Student: What is the target, and where does the binder sit?

Tutor: It is a bacterial winged helix-turn-helix domain-containing protein. The site spans helices, strands and their connecting loops. All structures and binding effects here are computed, not measured.

Student: The target sequence is: MSQCERLLARLKRGPITPLEAWSELGIYRLGARVYDLKEQGHEITKELVSVTNRMGEECRVAQYTLLRRQGRAAQ

The starting nanobody, numbered sequentially rather than by an antibody scheme, is: QVQLVESGGGLVQAGGSLRLSCAASGFTFSINIMAWYRQAPGKEREWVAAILTITGDTRYADSVKGRFTISRDNAKNTVYLQMNSLKPEDTAVYYCNVDLDGPTSWFKDYWGQGTQVTVSA

Predicted starting complex, target first:
């Protein structure tokens, strides 16, 4: 399966972050793959969420959510 | 302004070594994935190695495992690619990449200008 196909299937099960894409899917450019899915007509939102790193520091990462019921860009 | 500057490329004989550097500015290493890609003439850009800058965890393409090592120095905002046992097939322009998805854009993918690596037989 392509990275886009794996990502889409995973998004149907819930939101995803870059760390989850790295560990679960072997995807290293999650933002780029999300862009590709949006070009295919999928409605995906993002939110910046906080996570704590190994050093105890707060970091901001994108979390992406697939929204099937929302409007979509015309192709 | 996010900027990536690659250096360390050059001409080397097969079996030799090179160390590439990617100096980053305009962002602080946190929870980022930085990567090296390469592109030979007439071919698509291909992934070489990736590092998760917060943990130091790494991933490698099968073609470079055991020969290349990606690393980072967070204090210098720099990622390195140590290339050992170089082969003519490694000849390419090597690019540094970071995927920074900001709050105001859906996609911000940053690339350096590239550094040429040429491996002669």
């Amino acid at each position: 399966m392509s990275q886009c196909e794996r990502l889409l299937a995973r998004l149907k099960r819930g939101p995803i972050t870059p760390l989850e894409a790295w560990s679960e899917l072997g995807i290293y450019r999650l933002g780029a793959r999300v862009y590709d899915l949006k070009e295919q007509g999928h409605e995906i939102t993002k939110e910046l969420v906080s996570v704590t790193n190994r050093m105890g520091e707060e970091c901001r990462v994108a979390q992406y959510t697939l929204l099937r019921r929302q409007g979509r860009a015309a192709q | 302004q996010v900027q990536l500057v690659e250096s360390g490329g050059g001409l080397v004989q097969a079996g030799g070594s090179l160390r590439l550097s990617c100096a980053a500015s305009g962002f602080t290493f946190s929870i980022n994935i930085m990567a090296w890609y390469r592109q030979a003439p007439g071919k698509e850009r291909e992934w070489v190695a990736a590092i998760l800058t917060i943990t130091g965890d790494t991933r490698y393409a099968d073609s470079v495992k055991g020969r290349f090592t990606i690393s980072r120095d967070n204090a210098k905002n720099t990622v390195y690619l140590q290339m050992n046992s170089l082969k003519p097939e490694d000849t390419a322009v090597y690019y540094c990449n970071v995927d920074l998805d900001g709050p105001t854009s859906w996609f911000k993918d940053y690339w350096g200008q590239g550094t040429q690596v040429t491996v002669s037989a």

Substitutions are always in the binder, and the reference is the best design so far. Take A50N and D109E. In CDR2, A50 packs against target W22 and Y28; in CDR3, D109 forms a salt bridge with target R29. Is the prediction gain, loss or neutral?

Tutor: Loss, with no reliable pose. Asparagine may crowd the aromatic rings, or the longer glutamate may misplace its charge.

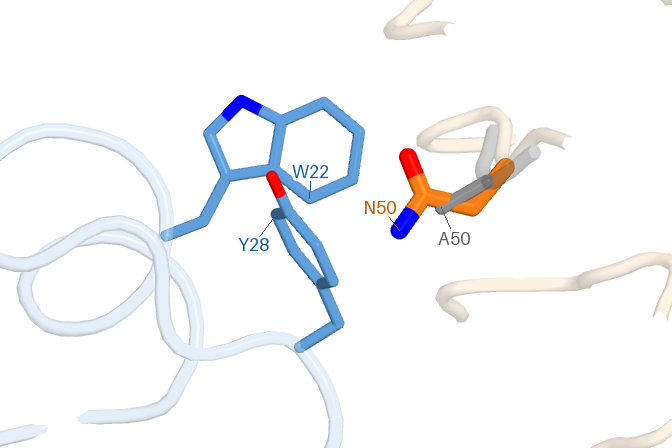
A50N beside target W22 and Y28, with the old side chain gray, the new orange and target residues blue. Only one of the repeated predictions is pictured each time, with dashes for its possible hydrogen bonds; the text goes by what most predictions agree on, which may be fewer bonds.

Student: Consider T55S, D57E and D99T. In CDR2, T55 grazes target R54 and D57 rests on W22; in CDR3, D99 meets target R29 and hydrogen-bonds to the L30, G31 and A32 backbone. Is predicted strength sacrificed?

Tutor: No, it is roughly preserved, and the reference stays. S55 has no steady partner and T99 loses the backbone bonds, but E57 hydrogen-bonds to target W22, perhaps compensating.

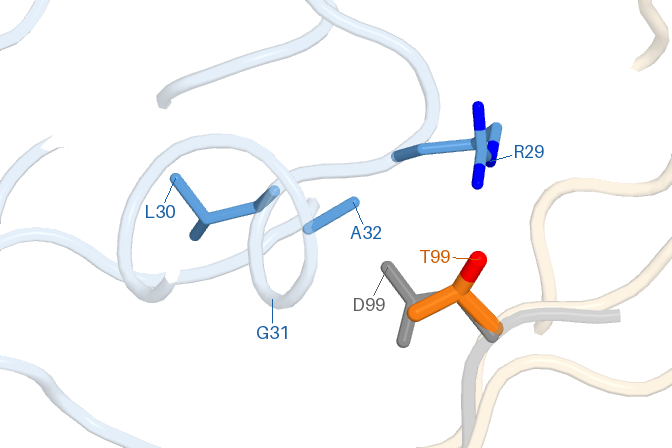
D99T with target R29, L30, G31 and A32.

Student: With R59N and P103R, CDR2's R59 lies against target W22 and Y28, and CDR3's P103 against L48. Where does the candidate rank?

Tutor: Level with the reference in predicted binding, so neither is kept. N59 hydrogen-bonds to target Y28, possibly offsetting lost contacts with W22, L48 and K46.

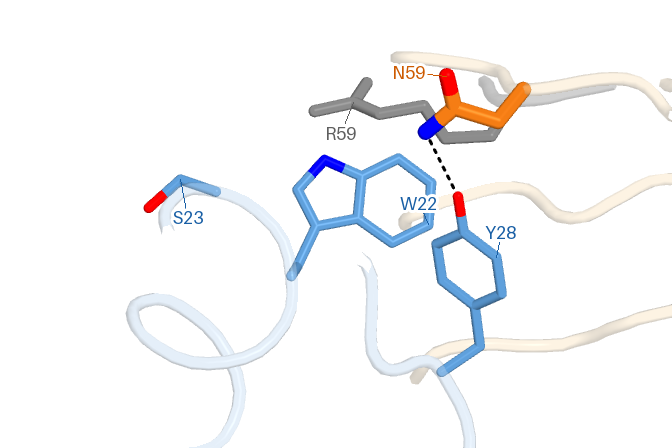
R59N with target W22, S23 and Y28.

Student: Now T58I and P103E. T58, in CDR2, brushes target W22, and P103 touches L48. Is predicted affinity lost?

Tutor: No, it rises, making this the reference. Both new residues only skim the target, but binder N32 gains target P18, and binder I54 gains V51 and a backbone bond with R54. A shifted pose may be responsible.

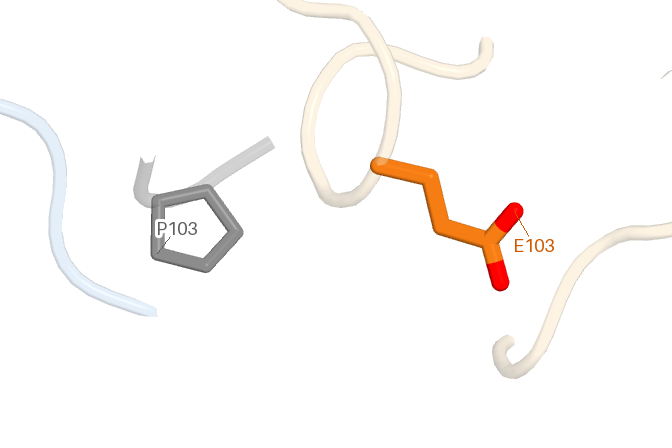
P103E, with the old binder overlaid on the new pose and no target residue close enough to draw.

Student: Next, D57G, F107L and D109P. D57 rests on target W22; here CDR3's F107 and D109 just skim Y35 and R29. Gain, loss or neutral?

Tutor: A large predicted loss, without a dependable pose. Glycine removes a side chain and proline constrains the backbone, so either might unsettle its loop.

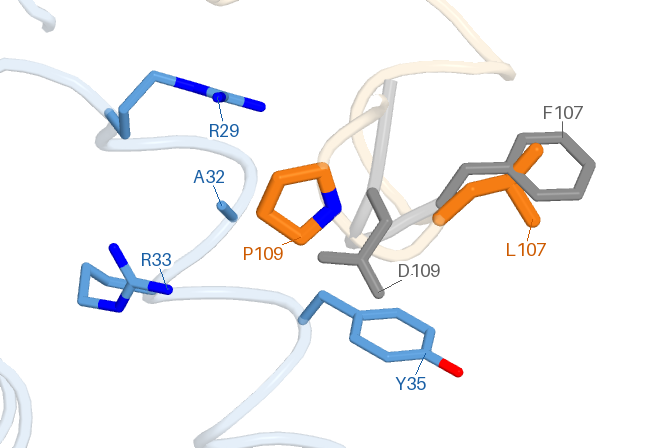
D109P and F107L with target R29, A32, R33 and Y35.

Student: Take I51V, D57V and F107Y. CDR2's I51 grazes target W22, D57 packs against it, and F107 brushes Y35. Do they sacrifice predicted strength?

Tutor: Yes, severely, and no pose is trustworthy. Glutamate was tolerated at binder 57, so an acid may suit it, but valine's effect is not isolated.

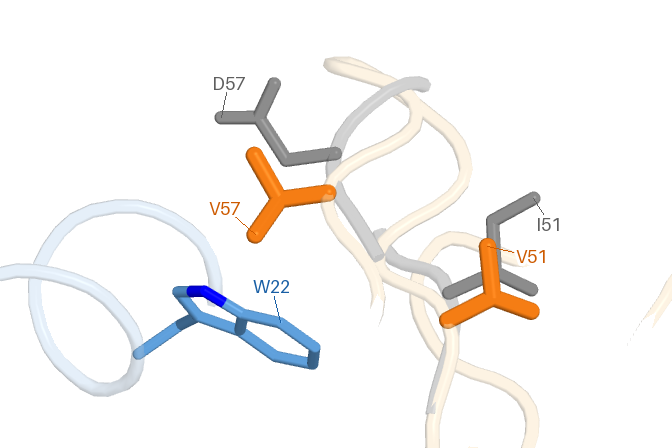
D57V and I51V with target W22.

Student: What about I33T and E103R? CDR1's I33 contacts target W22 and Y28, and E103 skims K46. How does this rank?

Tutor: Below the reference, by prediction. T33 hydrogen-bonds to the target's Y28 backbone but leaves W22. R103 reaches target L48 yet approaches the positive R60. Reduced packing or repulsion could be responsible.

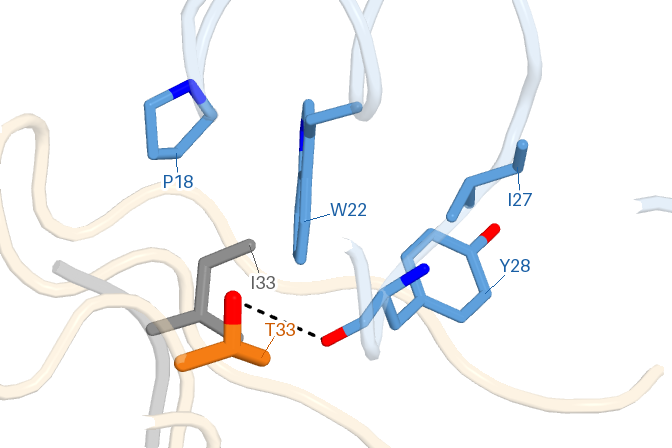
I33T with target P18, W22, I27 and Y28.

Student: Now A50I, D57V and D101L. A50 and D57 both touch target W22, A50 also Y28, and CDR3's D101 hydrogen-bonds to Y64. Is affinity expected to fall?

Tutor: Yes, sharply, with no credible pose. Isoleucine may be too bulky at 50, while the other substitutions strip away polar groups.

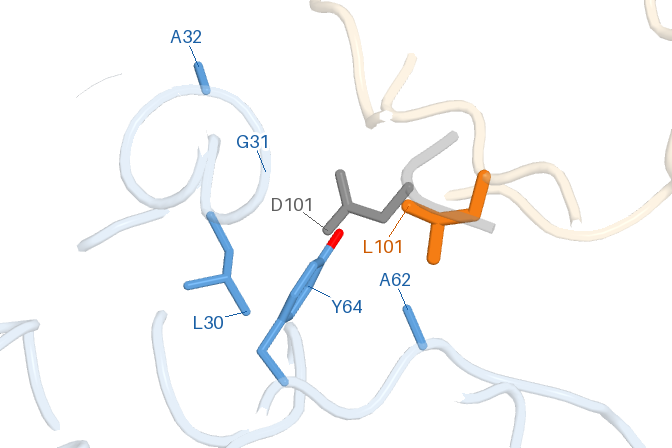
D101L with target L30, G31, A32, A62 and Y64.

Student: Pair R59L with D101L. R59 lies on target W22 and Y28, bonding to W22's backbone, and D101 bonds to Y64. Gain, loss or neutral?

Tutor: A large predicted loss, and the pose is uncertain. Leucine side chains cannot replace either hydrogen bond, which may matter.

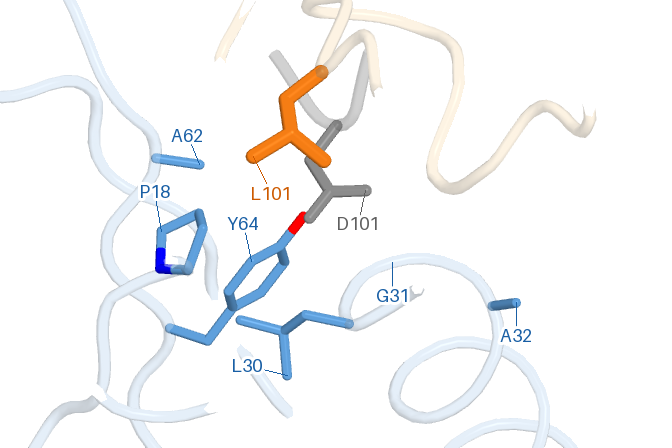
D101L with target P18, L30, G31, A32, A62 and Y64.

Student: Consider I54L, D101K and F107Y. CDR2's I54 contacts target V51, N53 and the R54 backbone; D101 bonds to Y64; F107 grazes Y35. Is predicted strength sacrificed?

Tutor: Yes, heavily, with no reliable pose. Lysine might be unwelcome near the positive target K46, though the other substitutions could contribute.

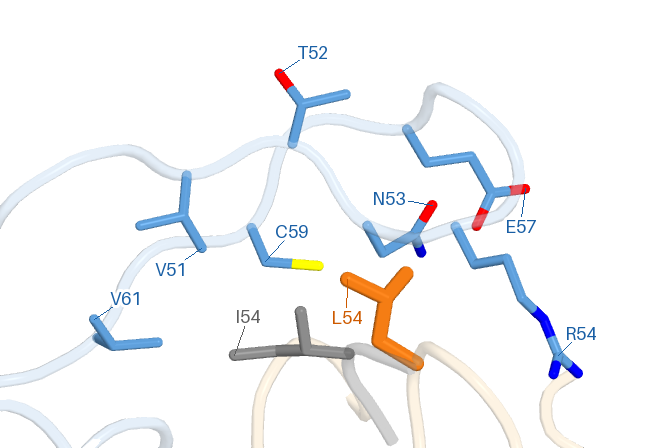
I54L overlaid on the earlier pose, with target V51, N53 and R54.

Student: Then A50D, L52V and I58K, all in CDR2. A50 meets target W22 and Y28, L52 packs against W22, and I58 brushes it. How do they rank?

Tutor: Far below the reference in the predictions, lacking a credible pose. Burying a charge against aromatic rings is probably costly, and valine shortens the reach toward target W22.

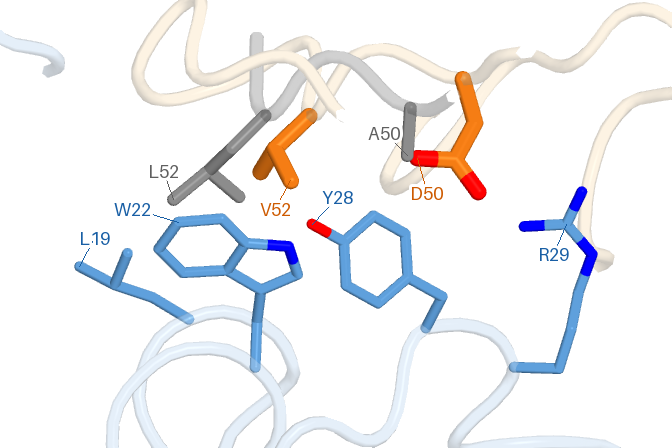
A50D and L52V with target L19, W22, Y28 and R29.

Student: Take I33V, F107L and K108Y. I33 touches target W22 and Y28, F107 skims Y35, and CDR3's K108 contacts Y35 and pairs with D36. Is affinity lost?

Tutor: Yes, predicted affinity falls. V33 keeps both partners and L107 packs against target Y35, but Y108 finds no steady partner. Losing a salt bridge without replacement may contribute.

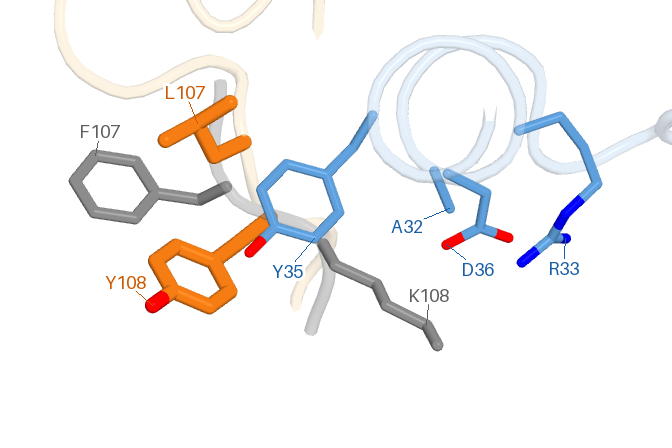
K108Y and F107L with target A32, R33, Y35 and D36.

Student: Now D99E, D101W and K108D. Here D99 only grazes target P18, Y28 and G31; D101 bonds to Y64; K108 meets Y35 and D36. Gain, loss or neutral?

Tutor: A predicted gain, and the new reference. E99 hydrogen-bonds to the target's L30 and G31 backbone, where exposed amides plausibly welcome an acid. W101 covers the hydrophobic target P18, L19 and V61 and makes a backbone bond with A62. D108 pairs with target K46 and bonds to Y64. Any of them could contribute.

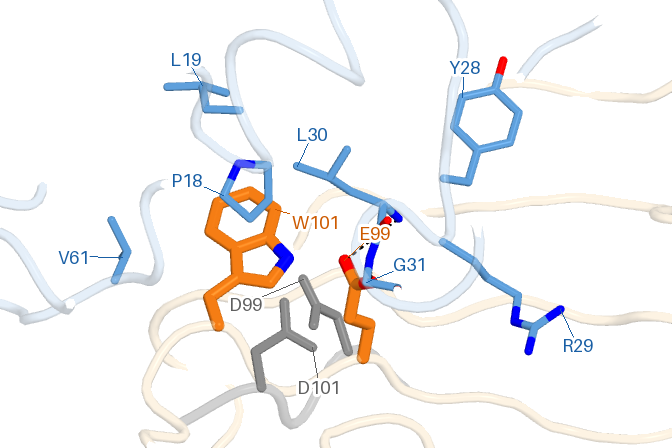
D101W and D99E, old binder overlaid on the new pose, with target P18, L19, L30, G31 and V61.

Student: Consider I58T, W101Y and W106L. I58 brushes target W22, W101 has those contacts, and CDR3's W106 lies against target V34, K38, T45, K46 and Y64. Is strength sacrificed?

Tutor: No, predicted strength improves, and this becomes the reference. The restored T58 still only grazes target W22. Y101 packs against target P18 and A62; L106 against V34, Y35, K38 and Y64, adding a backbone bond to Y64. Smaller side chains may seat the loop better, since binder E99 now also bonds to target A32, and G102 to K46.

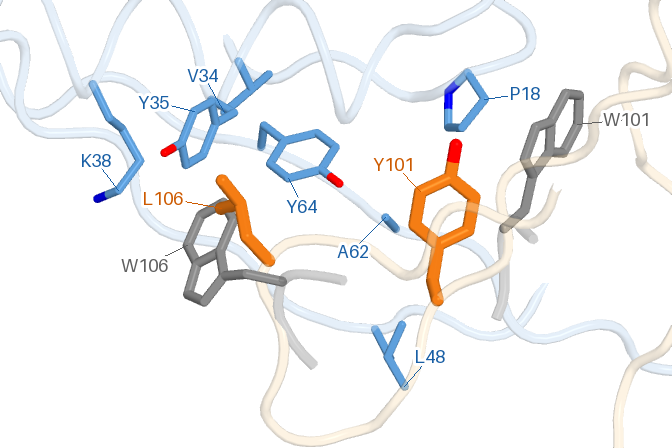
W106L and W101Y with target P18, V34, Y35, K38, A62 and Y64.

Student: Next, A50R, I51Y and D109N. A50 touches target W22 and Y28, I51 skims W22, and D109 pairs with R29. Where does this rank?

Tutor: Far below the reference in modelled binding, with no dependable pose. Added bulk may crowd the aromatic patch, and asparagine cannot form the salt bridge.

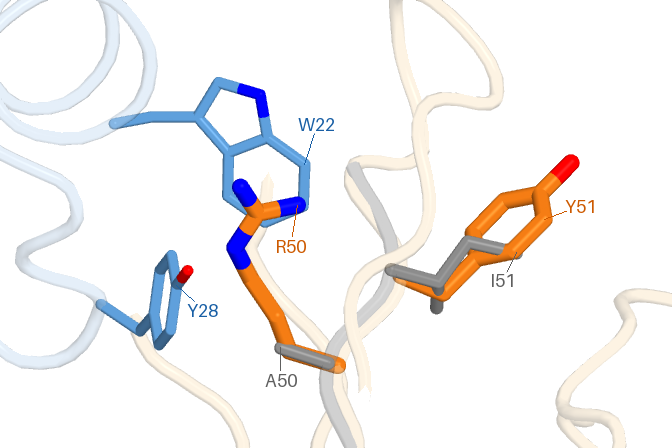
A50R and I51Y overlaid on the earlier pose, with target W22 and Y28.

Student: Take I33V and Y101D. I33 contacts target W22 and Y28, and Y101 contacts P18 and A62. Is predicted affinity lost?

Tutor: Yes, greatly. V33 keeps its partners, while D101 leaves target P18 for L48, V61 and A62, bonding to A62's backbone. A ring may suit this hydrophobic surface better, though valine could share the blame.

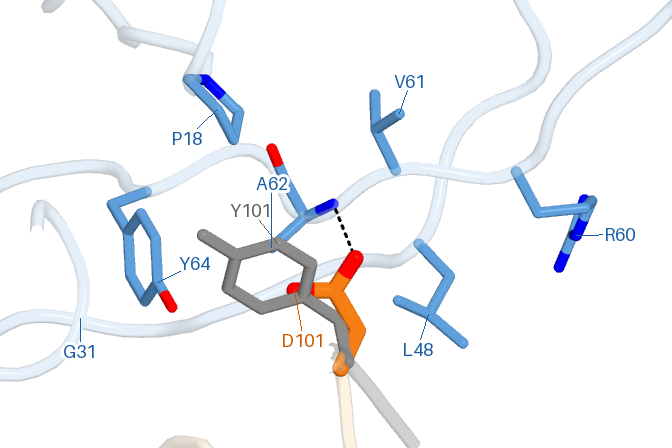
Y101D with target P18, L48, V61 and A62.

Student: Now I54H and R59Y. I54 touches target N53 and R54, with a backbone bond to R54; R59 lies against W22 and Y28. Gain, loss or neutral?

Tutor: A large predicted loss. Rigid rings may fit these spots poorly, but without a reliable pose the contacts cannot tell us.

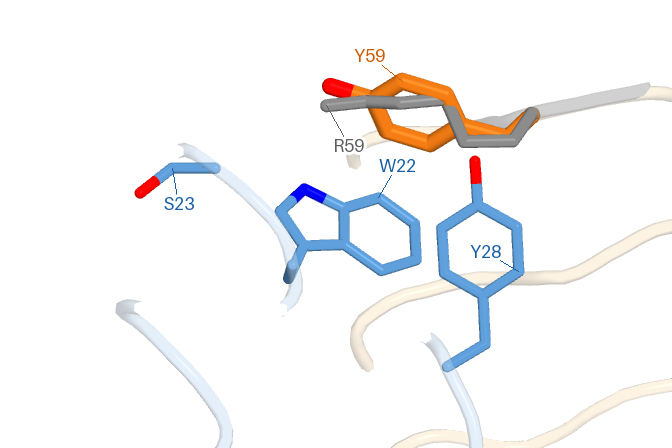
R59Y overlaid on the earlier pose, with target W22, S23 and Y28.

Student: Consider I54L and L106W. I54 has those same partners, and L106 contacts target V34, Y35, K38 and Y64. Is predicted strength sacrificed?

Tutor: Yes, so the reference stays. W106 keeps these contacts and adds target I44, T45 and K46, while L54 keeps N53 but loses R54. That lost bond or tryptophan's bulk may outweigh the extra packing.

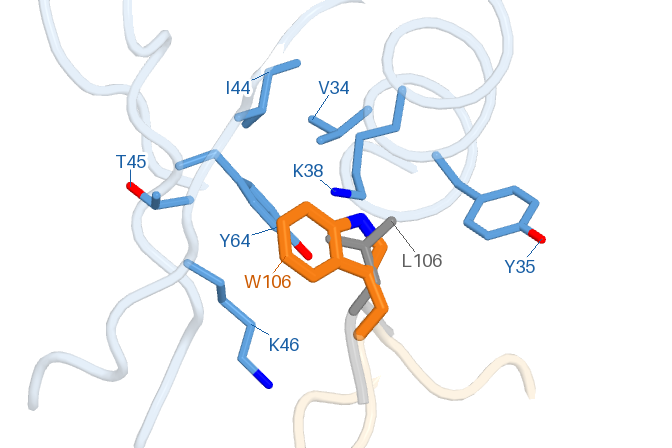
L106W with target V34, Y35, K38, I44, T45, K46 and Y64.

Student: Which design is best overall?

Tutor: The one carrying D99E, D101Y, P103E, W106L and K108D, all in CDR3. Its predicted binding is far better than the start's, with moderate confidence in the interface. Its sequence is: QVQLVESGGGLVQAGGSLRLSCAASGFTFSINIMAWYRQAPGKEREWVAAILTITGDTRYADSVKGRFTISRDNAKNTVYLQMNSLKPEDTAVYYCNVELYGETSLFDDYWGQGTQVTVSA

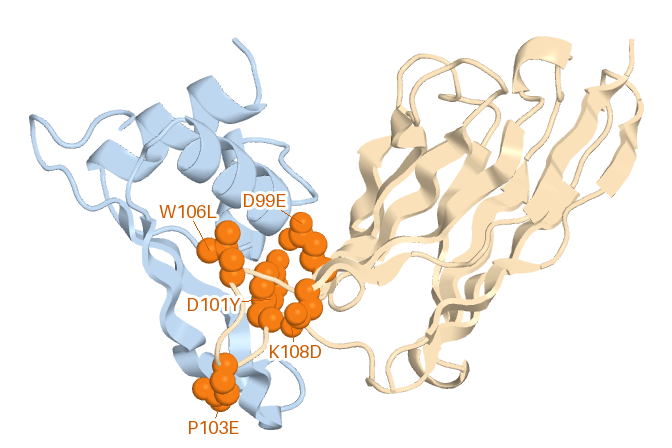
The final complex, target pale blue and binder pale orange, with side chains differing from the start as orange spheres.

Student: What does this target want from a binder?

Tutor: The predictions favor covering target W22 and Y28 with the binder's hydrophobic I33, W47, A50 and L52, flanked by D57 and R59. Binder I54 holds the target's N53 and R54. They favor acids at binder 99, for the target's L30 to A32 backbone, and at 103 and 109, for target R60 and R29. An aromatic at binder 101 suits target P18, leucine at 106 fits among target V34, Y35, K38 and Y64, and binder F107 covers target A32 and Y35.

They disfavor enlarging binder 50, shrinking 33, replacing I54 or D109, losing the acid at 57, and putting leucine or tyrosine at 59 or leucine or lysine at 101. Since substitutions always came in groups, each preference remains an inference.